# Mutations at the interface between a minibinder and an acyl carrier protein

The binder covers a mostly helical surface of the acyl carrier protein from Acidobacteriaceae, where a strip of hydrophobic side chains runs between polar and charged residues, many of them acidic. The binder is a helical miniprotein of 69 residues.

Target sequence: MSESIQDRVLRVIATTRRVPPETVRADSTFEELGIDSLDRINILFELESEFDIEIDDEHAKQVTTLQQMIDGITQLVDAKNAHPPED

Starting binder sequence: SARERHNARLLHLVVLDSGDFFDRVRQAKASGDDALAQRLIDGEIDSARRTFDPQSELVIRDFVLDTFA

Here is the predicted structure of the unmutated complex.
């Protein structure tokens, strides 16, 4: 049984912020969680490690809500699975 | 090296995602509000200290201080 991408993203955020998992929901705002811009950057690095992906600047710029972060990660993971790295 | 690439990417994202911070400090200095400018700088450095490992904290701090030196 595997976790959804959403659940994995939320867990990474909770672990990085050292808060209980139930405090982090997909509809939470970064402001509600006290996550500033530097915290978002650190979370992005942690997400790259969790999903073994590279988050480009375009996706990083689109992250203003947790839902956008989840959607962006989902897009990158789906793209990786559909088009494996050919380099 | 991997560390050099990490530091470069870190600074790139700081500039990209913290654009308001840099603009606000510049605006405060232009208005002559040096107390506000220093408070904003100190706050950003404190956030980096709380958020990142010591090496990354130092990279961010040095960049911010150099930018507004």

All structures and outcomes described here are computed predictions, plausible but untested by experiment. Each trial makes one mutation in the binder and is compared with the running best, which is initially the starting design. A mutation is carried forward only where stated.

## Binder helices 1 and 2

Trial 1 changes serine 47 to lysine and scores far below the running best. The serine, in helix 2, forms a hydrogen bond with target Asp36. Lysine could in principle pair with that acid, but the variant cannot be placed reliably on the target. The spacing may suit a short hydroxyl side chain better than a long, flexible one.

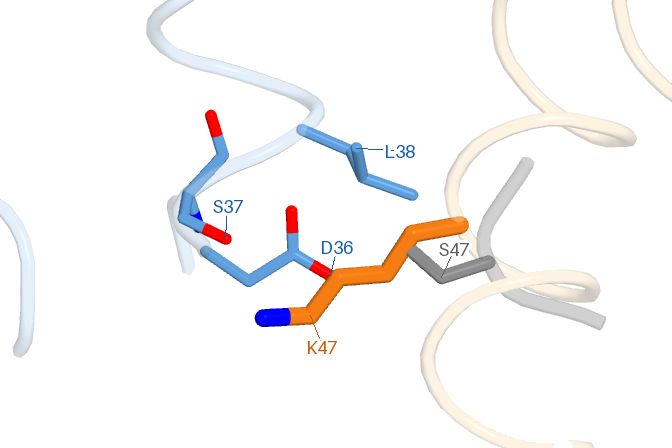
Serine 47 to lysine, overlaid on the earlier pose near target Asp36, with the old side chain gray, the new one orange and target residues blue. Here and below, any dashes link polar atoms that lie close in one sampled model; a bond that most other predictions lack is treated as absent in the text.

In trial 2, leucine 10 to lysine is strongly disfavored by the calculation. This helix 1 leucine rests against target Phe45, and with lysine the binding arrangement becomes uncertain. The likely cost is a charge placed where a nonpolar side chain covers the aromatic ring.

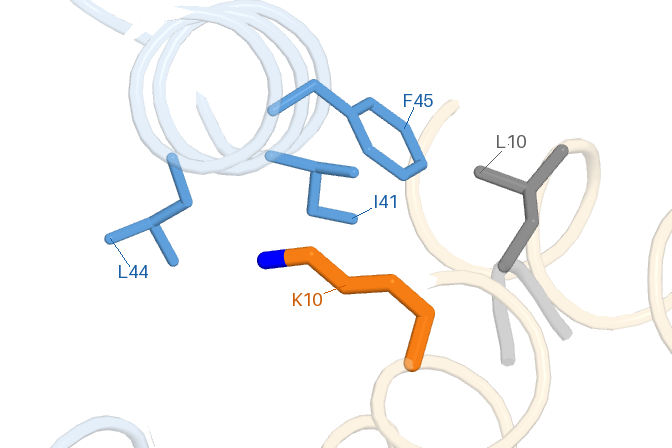
Leucine 10 to lysine, with target Ile41, Leu44 and Phe45.

Trial 3, threonine 51 to lysine, scores below the running best. From helix 2, the threonine hydrogen bonds to target Asp39 and lies against both it and Asn42. The variant has no dependable placement, suggesting that a complementary charge does not replace a close polar fit.

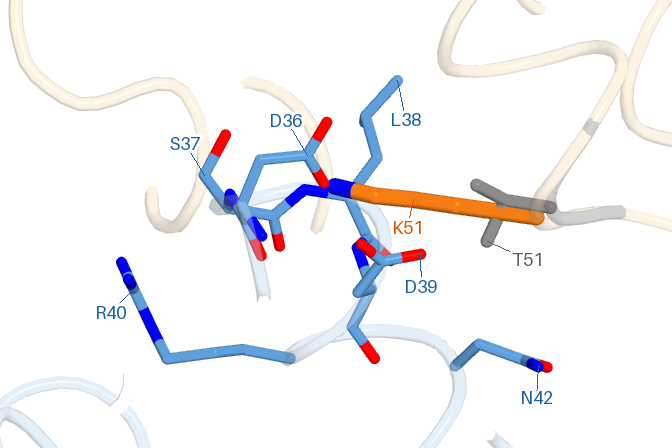
Threonine 51 to lysine, overlaid on the earlier pose near target Asp39 and Asn42.

Trial 4 mutates glutamate 44 to tryptophan and scores about level with the running best, so it is not retained. Either side chain reaches target Leu38 from helix 2. Binder Arg9 gains a salt bridge to target Asp57, and binder Leu13 gains contact with target Leu44 and Asp57, while binder His12 loses its hydrogen bond to that aspartate. These shifts bring no clear net benefit.

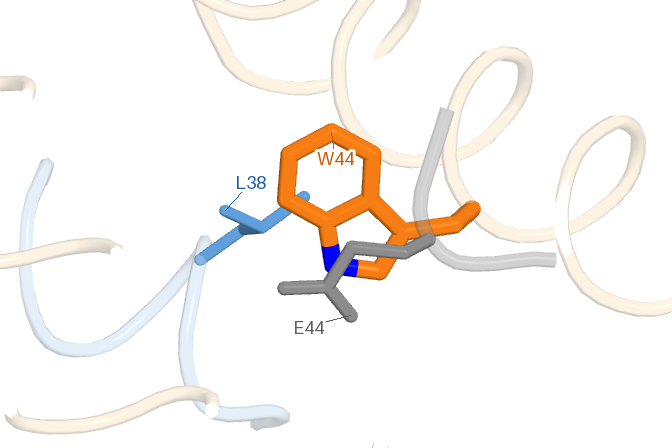
Glutamate 44 to tryptophan, beside target Leu38.

Serine 18 to alanine, in trial 5, is disfavored. The mutation removes the helix 1 hydroxyl that hydrogen bonds to target Ser37, and the modelled complex is no longer well defined. Since alanine generally suits helices, the missing bond is the more plausible cause.

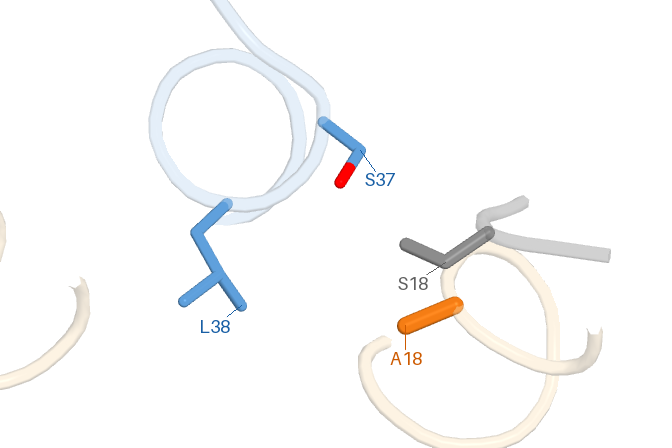
Serine 18 to alanine, with target Ser37 and Leu38.

Trial 6 changes leucine 13 to phenylalanine, which scores below the running best. The leucine projects from helix 1 onto target Ile41 and Phe45, in the middle of the hydrophobic strip. Phenylalanine is also nonpolar, yet leaves the binder's position in doubt, so shape appears to matter here.

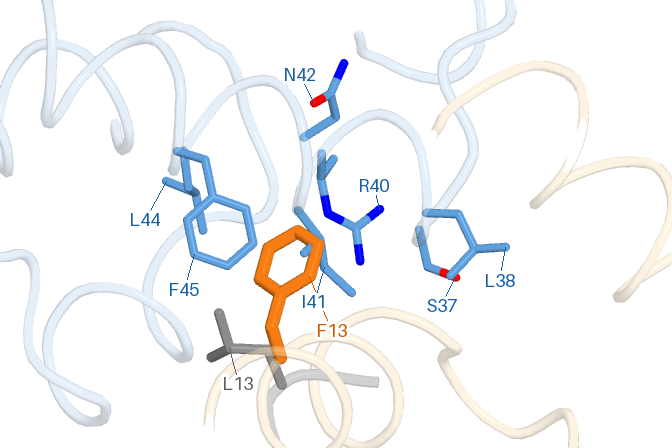
Leucine 13 to phenylalanine, overlaid on the earlier pose near target Ile41 and Phe45.

In trial 7, arginine 9 to tyrosine scores far below the running best. This helix 1 arginine lies along target Phe45, forms a salt bridge with Glu48 and hydrogen bonds to the backbone of Ile55. No reliable arrangement emerges with tyrosine, which probably cannot supply the same combination of reach, positive charge and hydrogen bond donors.

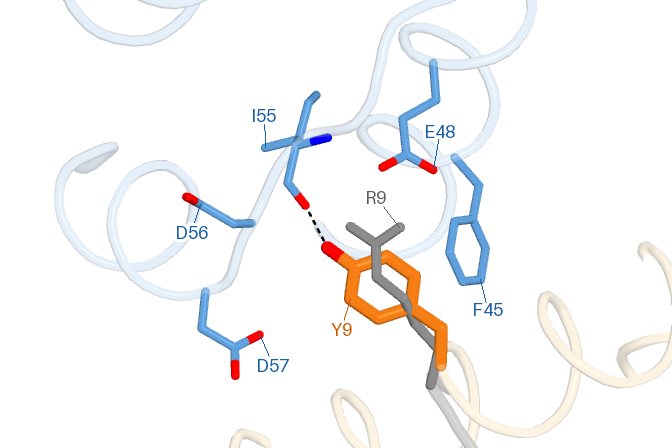
Arginine 9 to tyrosine, with target Phe45, Glu48 and Ile55.

## Around target Leu38 and Lys61

Trial 8, phenylalanine 52 to histidine, is strongly disfavored. The phenylalanine sits in the loop after helix 2 and covers target Leu38, Ile41 and Asn42. The variant's placement is uncertain. Histidine keeps a flat ring, but a smaller, more polar one that presumably suits this largely nonpolar patch poorly.

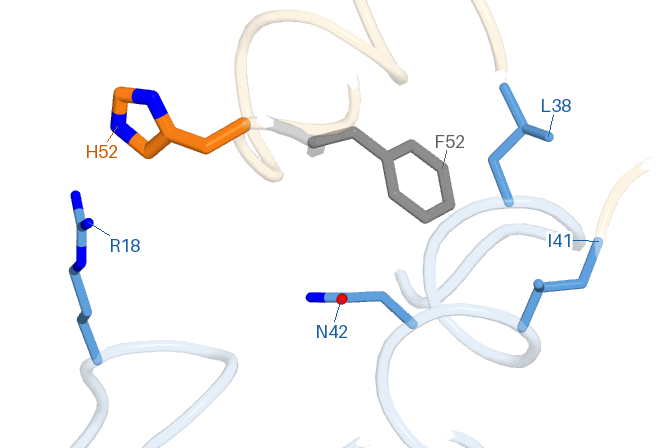
Phenylalanine 52 to histidine, overlaid on the earlier pose near target Leu38, Ile41 and Asn42.

With glutamate 44 to valine, trial 9 scores far below the running best. Glutamate contacts target Leu38, and although valine might seem a natural partner for leucine, it yields no trustworthy complex. Its short side chain, branched next to the backbone, may lack reach or sit poorly in helix 2.

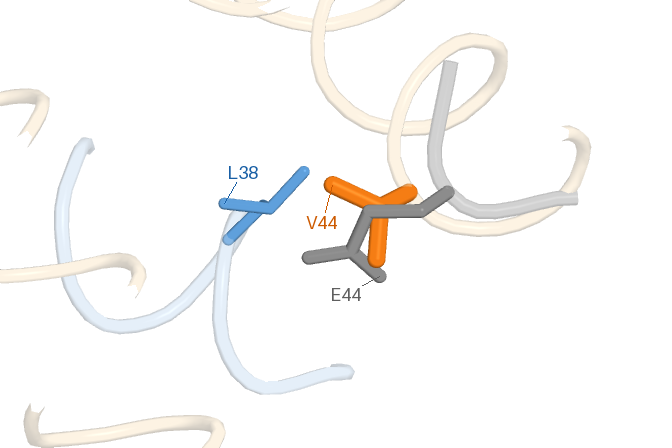
Glutamate 44 to valine, overlaid on the earlier pose near target Leu38.

Trial 10 changes phenylalanine 52 to valine and is disfavored. The ring that spans target Leu38, Ile41 and Asn42 is gone, and the new contacts cannot be assigned with confidence. Valine keeps the loop position hydrophobic but is probably too small to cover the same area.

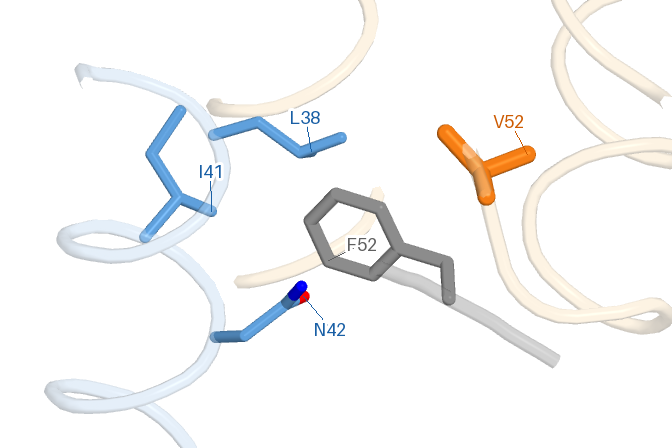
Phenylalanine 52 to valine, with target Leu38, Ile41 and Asn42.

Leucine 16 to lysine, in trial 11, is essentially neutral and is not kept. The helix 1 leucine touches target Asp57 and Lys61, whereas the new lysine brings a like charge close to the latter. Binder Thr51 gains a backbone hydrogen bond with target Asn42, and binder His12 no longer packs against target Asp57. A flexible side chain may be tolerated at this charged edge despite the repulsion.

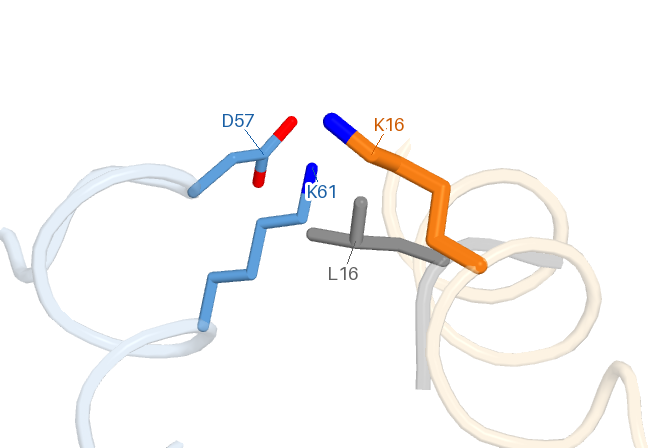
Leucine 16 to lysine, with target Asp57 and Lys61.

In trial 12, phenylalanine 52 to serine scores far below the running best. Serine offers little to replace the ring against target Leu38, Ile41 and Asn42, and the binder finds no well-supported position. Losing both bulk and hydrophobic character is the likely explanation.

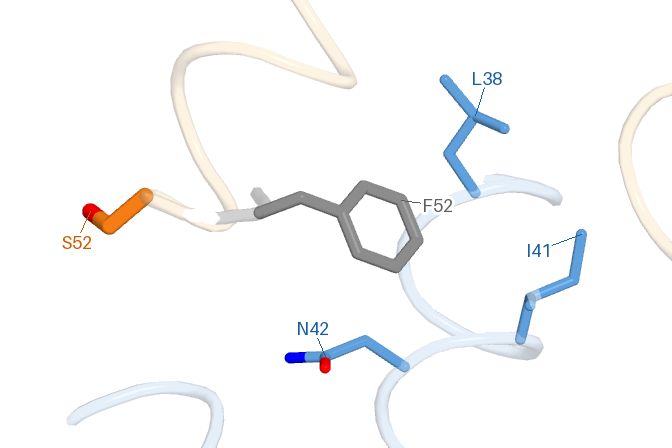
Phenylalanine 52 to serine, overlaid on the earlier pose near target Leu38, Ile41 and Asn42.

Trial 13 mutates glutamate 44 to tyrosine and scores above the running best, which it replaces. Tyrosine keeps the contact with target Leu38. Binder Arg9 now lies against target Asp57 and forms a salt bridge with it, and binder Leu13 reaches target Leu44. Binder His12 loses its hydrogen bond to target Asp57, and binder Asp17 its salt bridge to target Arg40. A ring may cover the target leucine better than a carboxylate does, but tryptophan produces similar shifts without a gain, so the contacts do not fully explain the preference.

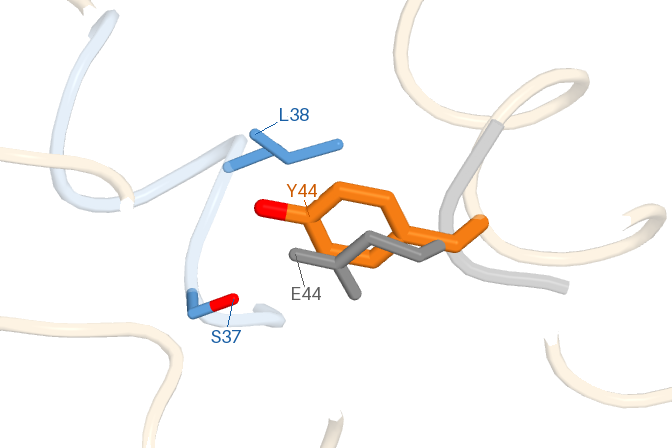
Glutamate 44 to tyrosine, with target Ser37 and Leu38.

## The hydrophobic strip and its borders

Trial 14, leucine 16 to tyrosine, scores far below the running best, which now carries Tyr44. In that design the leucine meets target Asp57, Glu58 and Lys61, while the variant has no reliable placement. Given that lysine is tolerated, the difficulty is more likely the rigid, bulky ring than its polarity.

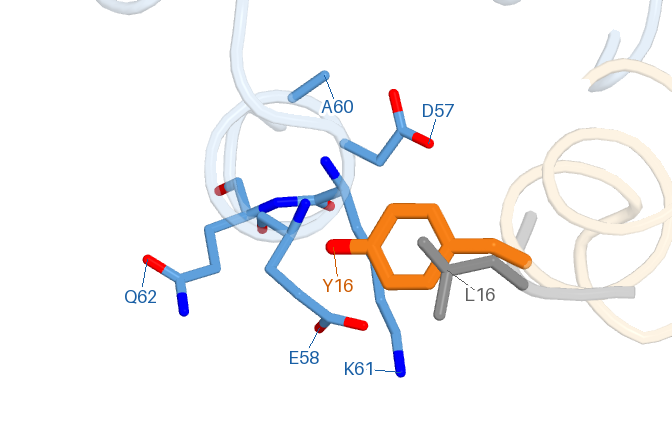
Leucine 16 to tyrosine, overlaid on the earlier pose near target Asp57, Glu58 and Lys61.

Isoleucine 60 to tryptophan is strongly disfavored in trial 15. The isoleucine, in helix 3, only grazes target Leu38, and the larger residue leaves the complex poorly defined. Interface contacts say little about this result, though tryptophan might crowd the binder's own helices.

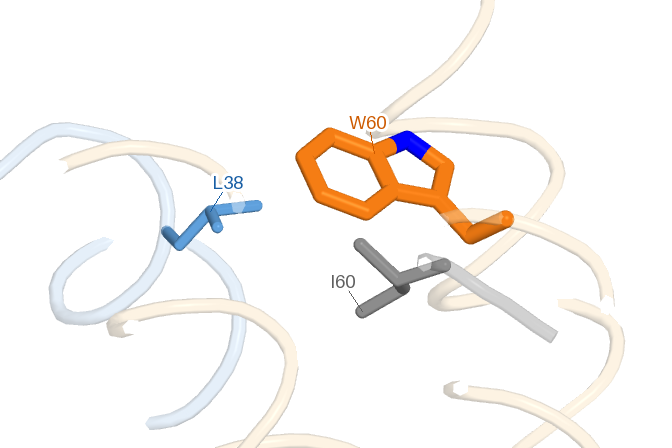
Isoleucine 60 to tryptophan, near target Leu38.

Trial 16 changes leucine 13 to isoleucine and scores far below the running best. Leucine touches target Ile41, Leu44, Phe45 and Asp57, but its isomer retains only Ile41. Binder Arg9 and Leu16 also lose packing against target Asp57 and Glu58, respectively. Binder His12 and Asp17 recover their earlier polar bonds and binder Val14 meets target Ile41, without compensating. Together with the phenylalanine result, this suggests a site fitted to leucine's shape.

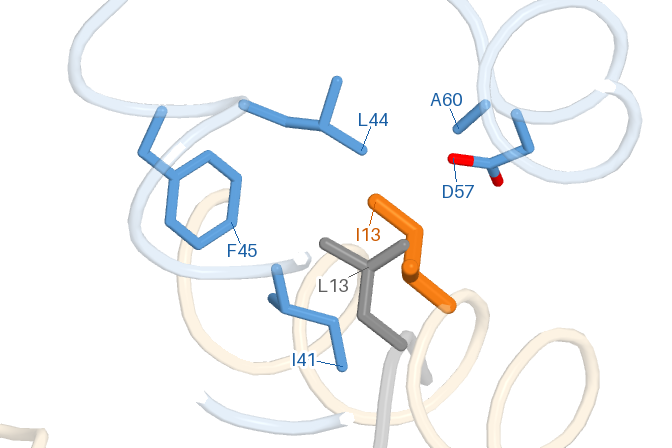
Leucine 13 to isoleucine, with target Ile41, Leu44, Phe45 and Asp57.

In trial 17, tyrosine 44 to leucine is strongly disfavored. Without the ring against target Leu38, the binding arrangement is again uncertain. Both leucine and valine fare poorly here, so hydrophobicity alone does not seem to be what this position needs.

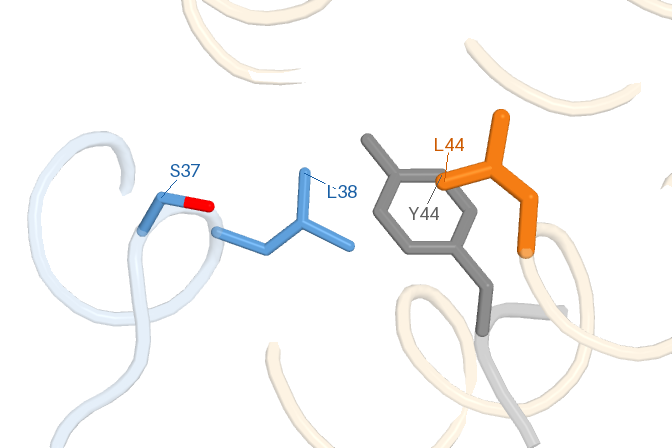
Tyrosine 44 to leucine, with target Ser37 and Leu38.

Trial 18, aspartate 17 to phenylalanine, scores far above the running best and is carried forward. The helix 1 aspartate, already without its salt bridge in the Tyr44 design, contacts only target Ile41. Phenylalanine spreads across target Arg40, Ile41, Ala60 and Lys61, although binder Arg9 loses its packing against target Asp57. The gain plausibly comes from replacing an unpaired charge with a ring that covers nonpolar residues and the hydrocarbon stems of the basic ones.

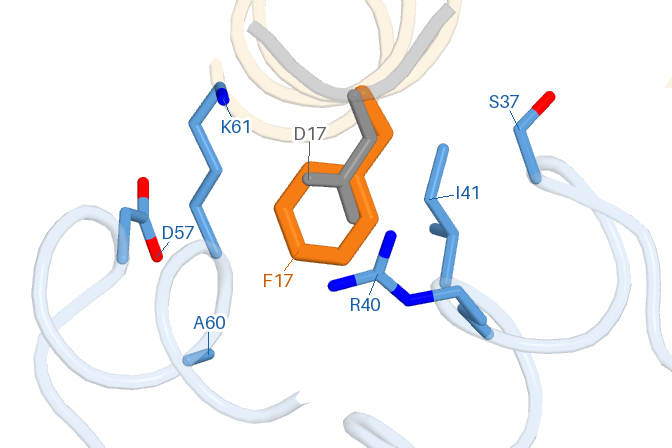
Aspartate 17 to phenylalanine, with target Arg40, Ile41, Ala60 and Lys61.

Trial 19 changes phenylalanine 52 to isoleucine and scores below the running best. The ring here contacts target Leu38, Ile41, Asn42 and Phe45, whereas isoleucine reaches only Asn42. Binder Thr51 gains contact with target Leu38 and Asp39, but this apparently does not offset the lost hydrophobic coverage.

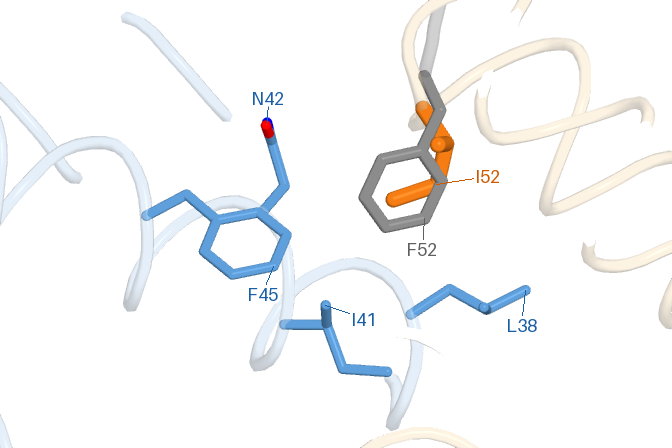
Phenylalanine 52 to isoleucine, with target Leu38, Ile41, Asn42 and Phe45.

## The whole interface

The best design overall combines glutamate 44 to tyrosine with aspartate 17 to phenylalanine. It scores far above the starting design, and its interface is predicted with confidence.

Final binder sequence: SARERHNARLLHLVVLFSGDFFDRVRQAKASGDDALAQRLIDGYIDSARRTFDPQSELVIRDFVLDTFA

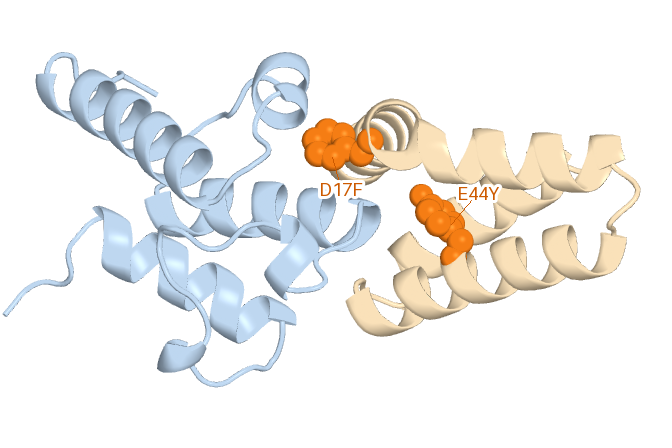
The final complex, with the target pale blue, the binder pale orange and the mutated side chains, Phe17 and Tyr44, as orange spheres.

The predictions favor a binder that covers target Leu38, Ile41, Leu44 and Phe45 with closely fitted side chains. On the binder, these are leucines at positions 10 and 13, phenylalanine at 52 and tyrosine at 44, with phenylalanine at 17 extending the coverage toward target Ala60 and Lys61. Around this core, they favor binder Arg9 facing target Glu48 and Asp57, and small hydroxyl-bearing residues at binder positions 18, 47 and 51.

The calculation disfavors lysine at binder positions 10, 47 and 51, despite the target's acidity, and tyrosine or tryptophan where tried at 9, 16 and 60. It also argues against reshaping the leucine at 13, using valine or leucine at 44, or shrinking the ring at 52, especially to a polar residue. On this surface, predicted binding appears to depend on the shape and reach of each side chain as well as on its charge or hydrophobicity.